Client: My target is the CP-type G domain of the ribosome biogenesis GTPase RsgA from Saccharophagus degradans: YGKLKPVAANVDQLLITIACAPEPFSGLIDRYLAVAENLHIRPVLLFNKLDLLQSDEIDSAIANKVAKLRTLYTSLGYRCIDTCAKNGDGLDELRNTLQDNTSVFVGQSGVGKSSIIKKLLPDQEIAIGALSDAIDKGRHTTTHSELFHFPFGGDCIDSPGIREF

The starting nanobody is: QVQLQESGGGLVQAGGSLRLSCTTSGFTEPIYASSWFRQAPGEEREFVGAINLSWGHIDYADSVKGRFTISRDNAKNTFYLQMNSLKTEDTAVYYCAKRTYRISGSGLTFSGYWGQGTQVTVSS

Where does it sit?

Consultant: Numbering each chain sequentially, without an antibody scheme, it covers two helices and their adjoining loops and strands, around target D30 to P43 and Y73 to R79. All three CDRs and some framework residues take part. Every structure and binding effect here is computed, not measured.

Client: What does the first trial, N52->Y in CDR2, do?

Consultant: The predicted effect is strongly negative. Binder N52 hydrogen-bonds to the backbone of target L76 and rests against G77. With tyrosine, no reliable pose emerges, perhaps because the ring cannot fit so close to the backbone.

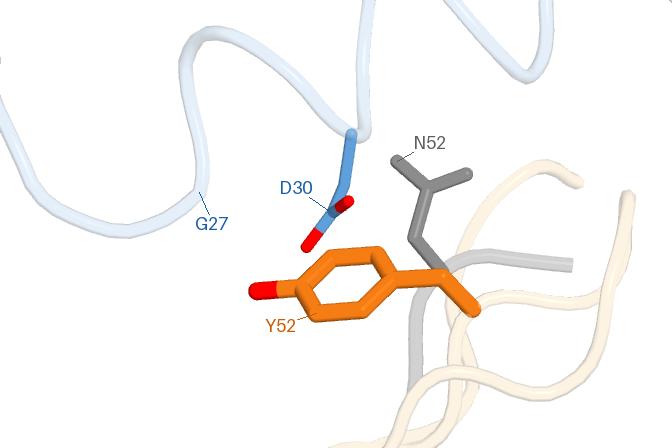
N52->Y near target G27 and D30, with the old binder overlaid on the new pose, the old side chain gray, the new orange and target residues blue. In every panel, a dashed line is a polar contact in that particular model; some don't hold up in repeat predictions, and the text doesn't count them.

Client: And H57->Y, in the same loop?

Consultant: Predicted binding is about unchanged. Histidine touches target R79; tyrosine adds R42, Y78 and a hydrogen bond to the P43 backbone. These extra contacts bring no evident benefit, so the start remains the working design.

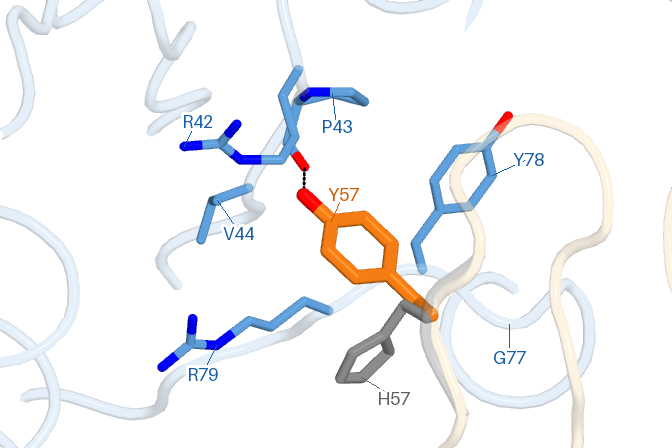
H57->Y beside target R42, P43, Y78 and R79.

Client: What about R99->W/G107->I in CDR3?

Consultant: The pair is predicted to improve binding and enters the working design. Binder R99 touches target L76, whereas tryptophan also covers L72 and S75 and hydrogen-bonds to the S75 backbone, as binder S35 now does. Position 107 goes from grazing the target to having no consistent contact. Better packing against the helix may explain the gain, but neither change is tested alone.

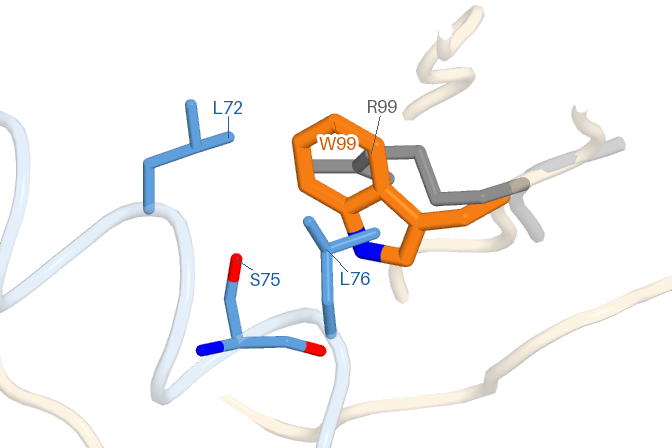
R99->W with target L72, S75 and L76.

Client: How does H57->D fare?

Consultant: Its predicted effect is negative, so histidine stays. Aspartate trades contact with target R79 for a salt bridge to R42, while binder I103 loses contact with target E37. The charge pair apparently does not repay the lost packing.

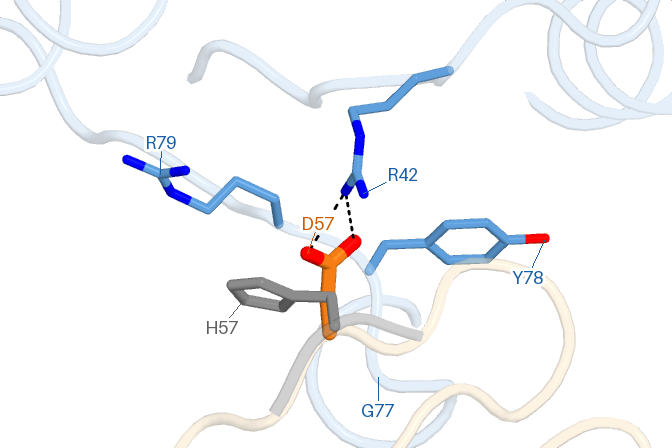
H57->D with target R42, Y78 and R79.

Client: And L108->Y in CDR3?

Consultant: It is predicted to impair binding severely. Leucine lies against target L33 and A34, and with tyrosine the complex cannot be placed with confidence. That nonpolar patch may tolerate its length or hydroxyl poorly.

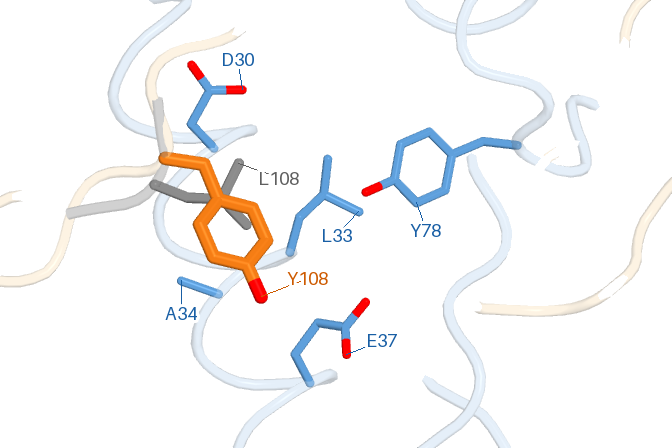
L108->Y with target D30, L33, A34 and E37.

Client: What happens with H57->W?

Consultant: The predicted effect is negative. Tryptophan reaches beyond target R79 to R42, P43 and Y78, but binder W55, I103 and L108 each lose a contact. The larger ring may shift the rest of the interface.

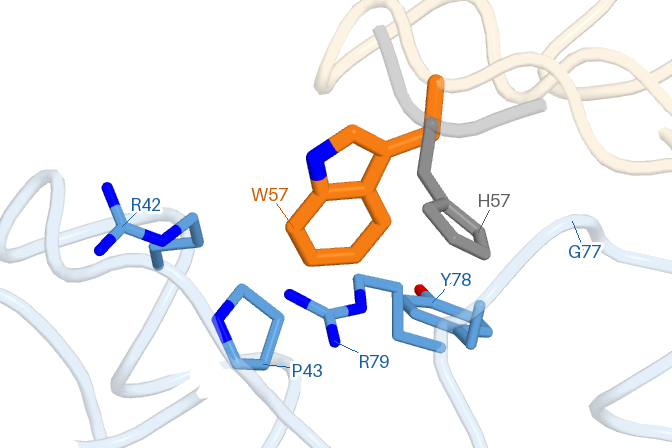
H57->W among target R42, P43, Y78 and R79.

Client: And S106->G in CDR3?

Consultant: The predicted effect is positive, and the working design takes it. Both residues only brush the target, but the neighbours adjust. Binder I103 moves from target E37 to A34, binder I107 meets target R31, and binder L108 makes a backbone-to-backbone hydrogen bond with target D30. Glycine's flexibility probably lets the loop settle against the helix.

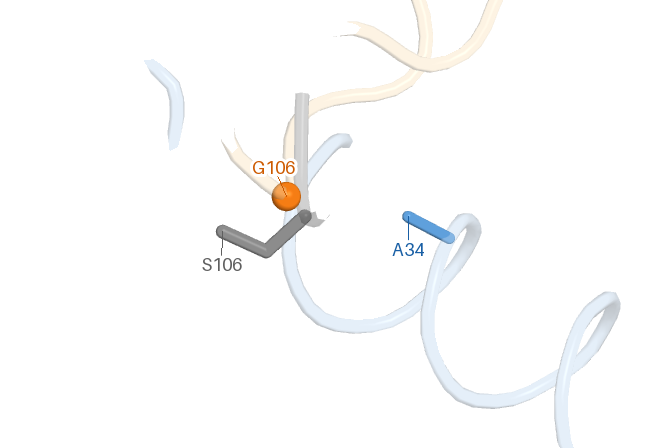
S106->G near target A34.

Client: What does Y101->R, also in CDR3, do?

Consultant: It is roughly neutral for predicted binding and is not kept. Tyrosine skims target E37, while arginine forms a salt bridge with it. However, binder S54 and W55 lose their hydrogen bonds to that same glutamate, so gain and loss may cancel.

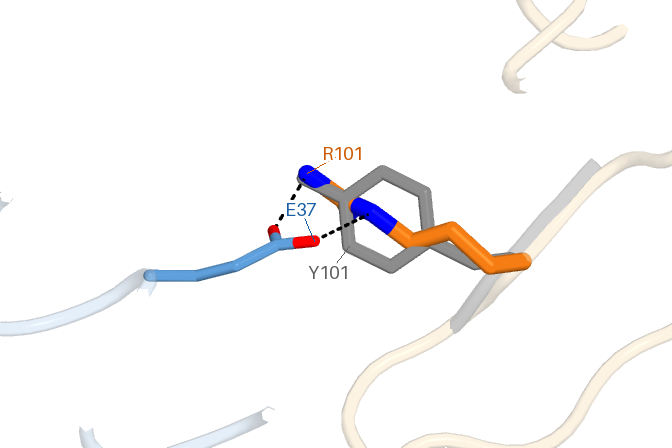
Y101->R beside target E37.

Client: How about L108->F?

Consultant: Predicted binding holds about level, and leucine stays. Phenylalanine keeps target L33 and A34 and adds E37, but lacks the backbone bond to D30. Since a ring is tolerated, tyrosine's trouble here probably comes from its hydroxyl.

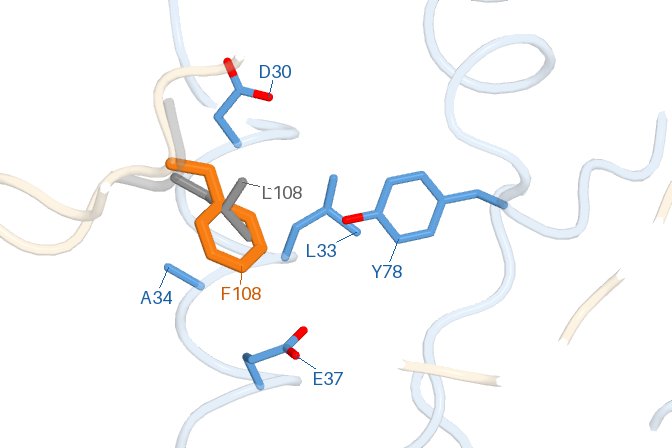
L108->F with target D30, L33, A34 and E37.

Client: And W55->D/G106->Q, across CDR2 and CDR3?

Consultant: Together they are predicted to impair binding greatly, leaving no dependable pose. Binder W55 lies against target A36, E37, H40 through P43, and Y78, and hydrogen-bonds to E37. Aspartate would remove that broad surface and put a negative charge near a glutamate. Glutamine may also restrict CDR3, and this trial cannot separate the two.

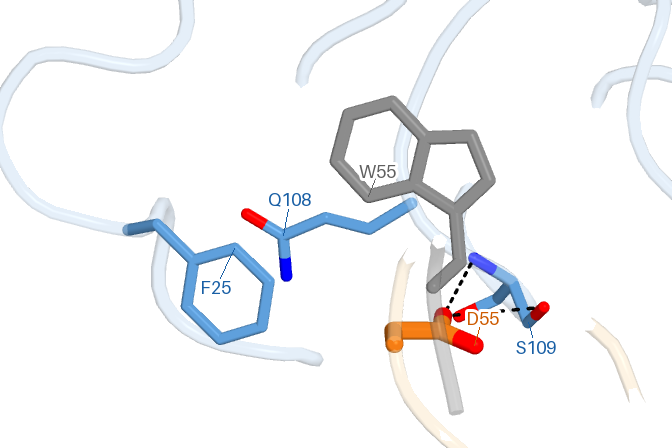
W55->D with target F25, Q108 and S109, the old binder overlaid on the new pose.

Client: What about I103->F/F110->L in CDR3?

Consultant: The predicted effect is strongly negative. At 103, phenylalanine keeps target A34 and adds E37. Binder F110 lies against target L76 and Y78, whereas leucine hardly reaches L76. Binder Y32 also loses its hold on target E37, although binder Y101 gains a hydrogen bond there. Lost aromatic packing is a plausible cause, but either change could contribute.

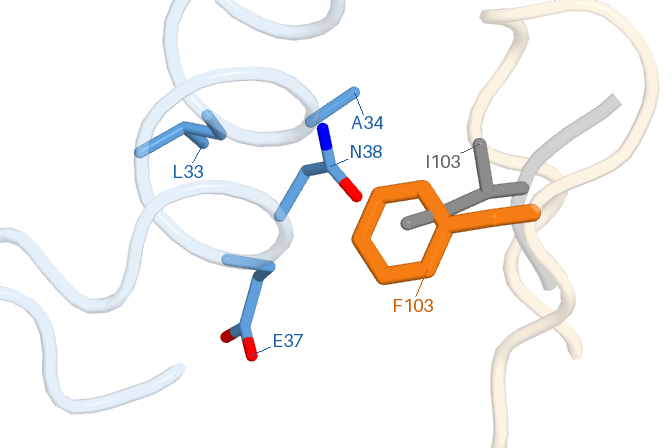
I103->F with target L33, A34, E37 and N38.

Client: And N52->V/W55->E in CDR2?

Consultant: This is predicted to impair binding sharply, and the pose becomes uncertain. Valine cannot make asparagine's side-chain hydrogen bond to the target L76 backbone, while glutamate lacks tryptophan's ring and may repel target E37. Either could matter.

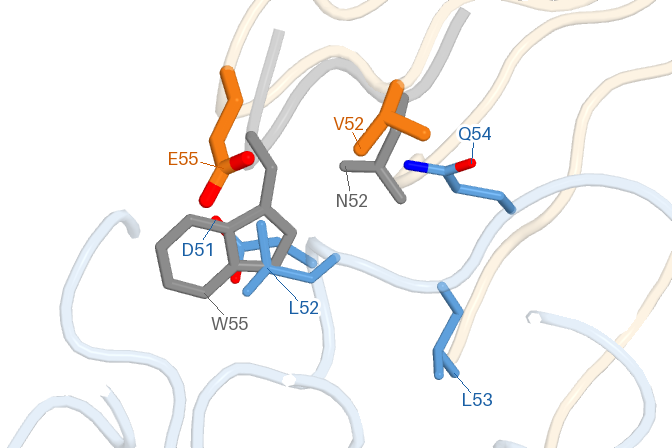
N52->V/W55->E with target D51, L52, L53 and Q54, the old binder overlaid on the new pose.

Client: What does A33->F/H57->N give?

Consultant: A large negative predicted effect, with no trustworthy pose. Binder A33, in CDR1, sits against target L76, where phenylalanine may be too bulky. Asparagine may also give up histidine's contacts with target Y78 and R79, so the cause is unresolved.

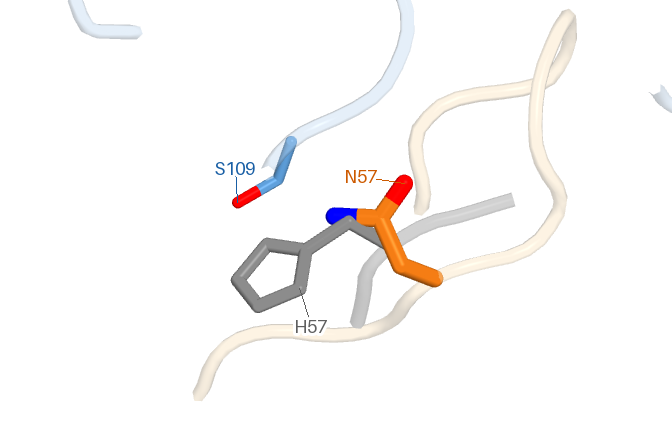
H57->N near target S109, the old binder overlaid on the new pose.

Client: And W55->Q/H57->Y?

Consultant: The pair is predicted to impair binding heavily. The nanobody adopts a different pose, with glutamine against target R31 and Y32 and tyrosine against target F25, L28 and Y32. Because H57->Y alone is neutral in the starting design, losing tryptophan is the likelier cause.

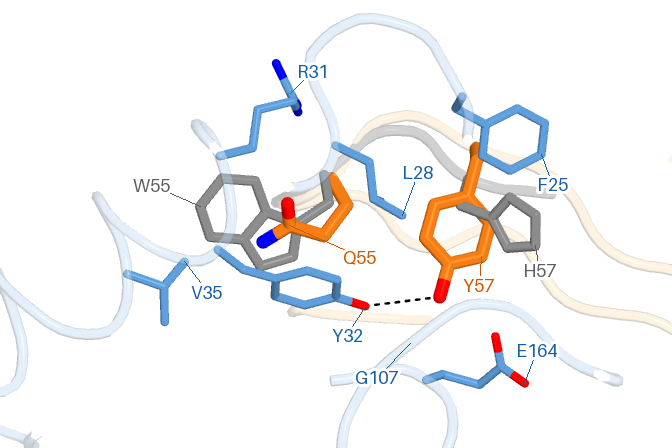
W55->Q/H57->Y with target F25, L28, R31 and Y32, the old binder overlaid on the new pose.

Client: What about D59->N in CDR2?

Consultant: The predicted effect is slightly positive, and it joins the working design. Aspartate only grazes target T74. Asparagine contacts T74 and G77 and hydrogen-bonds to the backbones of T74 and Y78. Its amide can donate hydrogen bonds to carbonyls, which a carboxylate cannot, and that probably suits this exposed backbone.

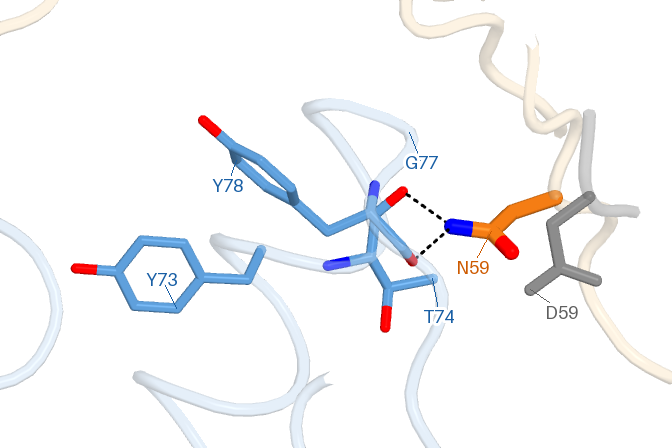
D59->N with target Y73, T74, G77 and Y78.

Client: Which design is best overall?

Consultant: The one carrying D59->N/R99->W/S106->G/G107->I, predicted to bind far better than the start, with a confidently modelled interface: QVQLQESGGGLVQAGGSLRLSCTTSGFTEPIYASSWFRQAPGEEREFVGAINLSWGHINYADSVKGRFTISRDNAKNTFYLQMNSLKTEDTAVYYCAKWTYRISGGILTFSGYWGQGTQVTVSS

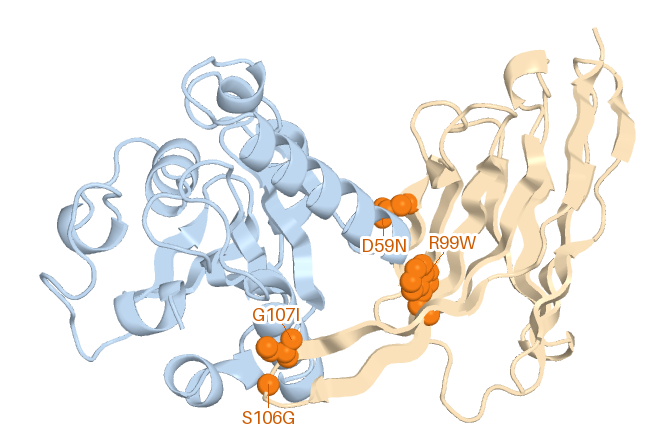
The final complex, with the target pale blue, the binder pale orange and side chains that differ from the start as orange spheres.

Client: So what does this target want from a binder?

Consultant: The predictions favor tryptophan at binder 55, spread over the target surface from A36 to P43, with binder Y32, S54 and W55 hydrogen-bonding to target E37. Around target L76 they favor small A33 and aromatic W99 and F110 on the binder, although the evidence for these, as for W55, comes from paired changes. The target backbone from T74 to Y78 suits neutral amides at binder 52 and 59. In CDR3, they favor glycine at 106 and a nonpolar residue, leucine or phenylalanine, at 108 against target L33 and A34.

They disfavor tyrosine at binder 52 or 108, acidic or amide replacements for W55, and aspartate or tryptophan at 57, where histidine or tyrosine serves. Added salt bridges and larger rings bring no predicted gain here when they cost existing contacts.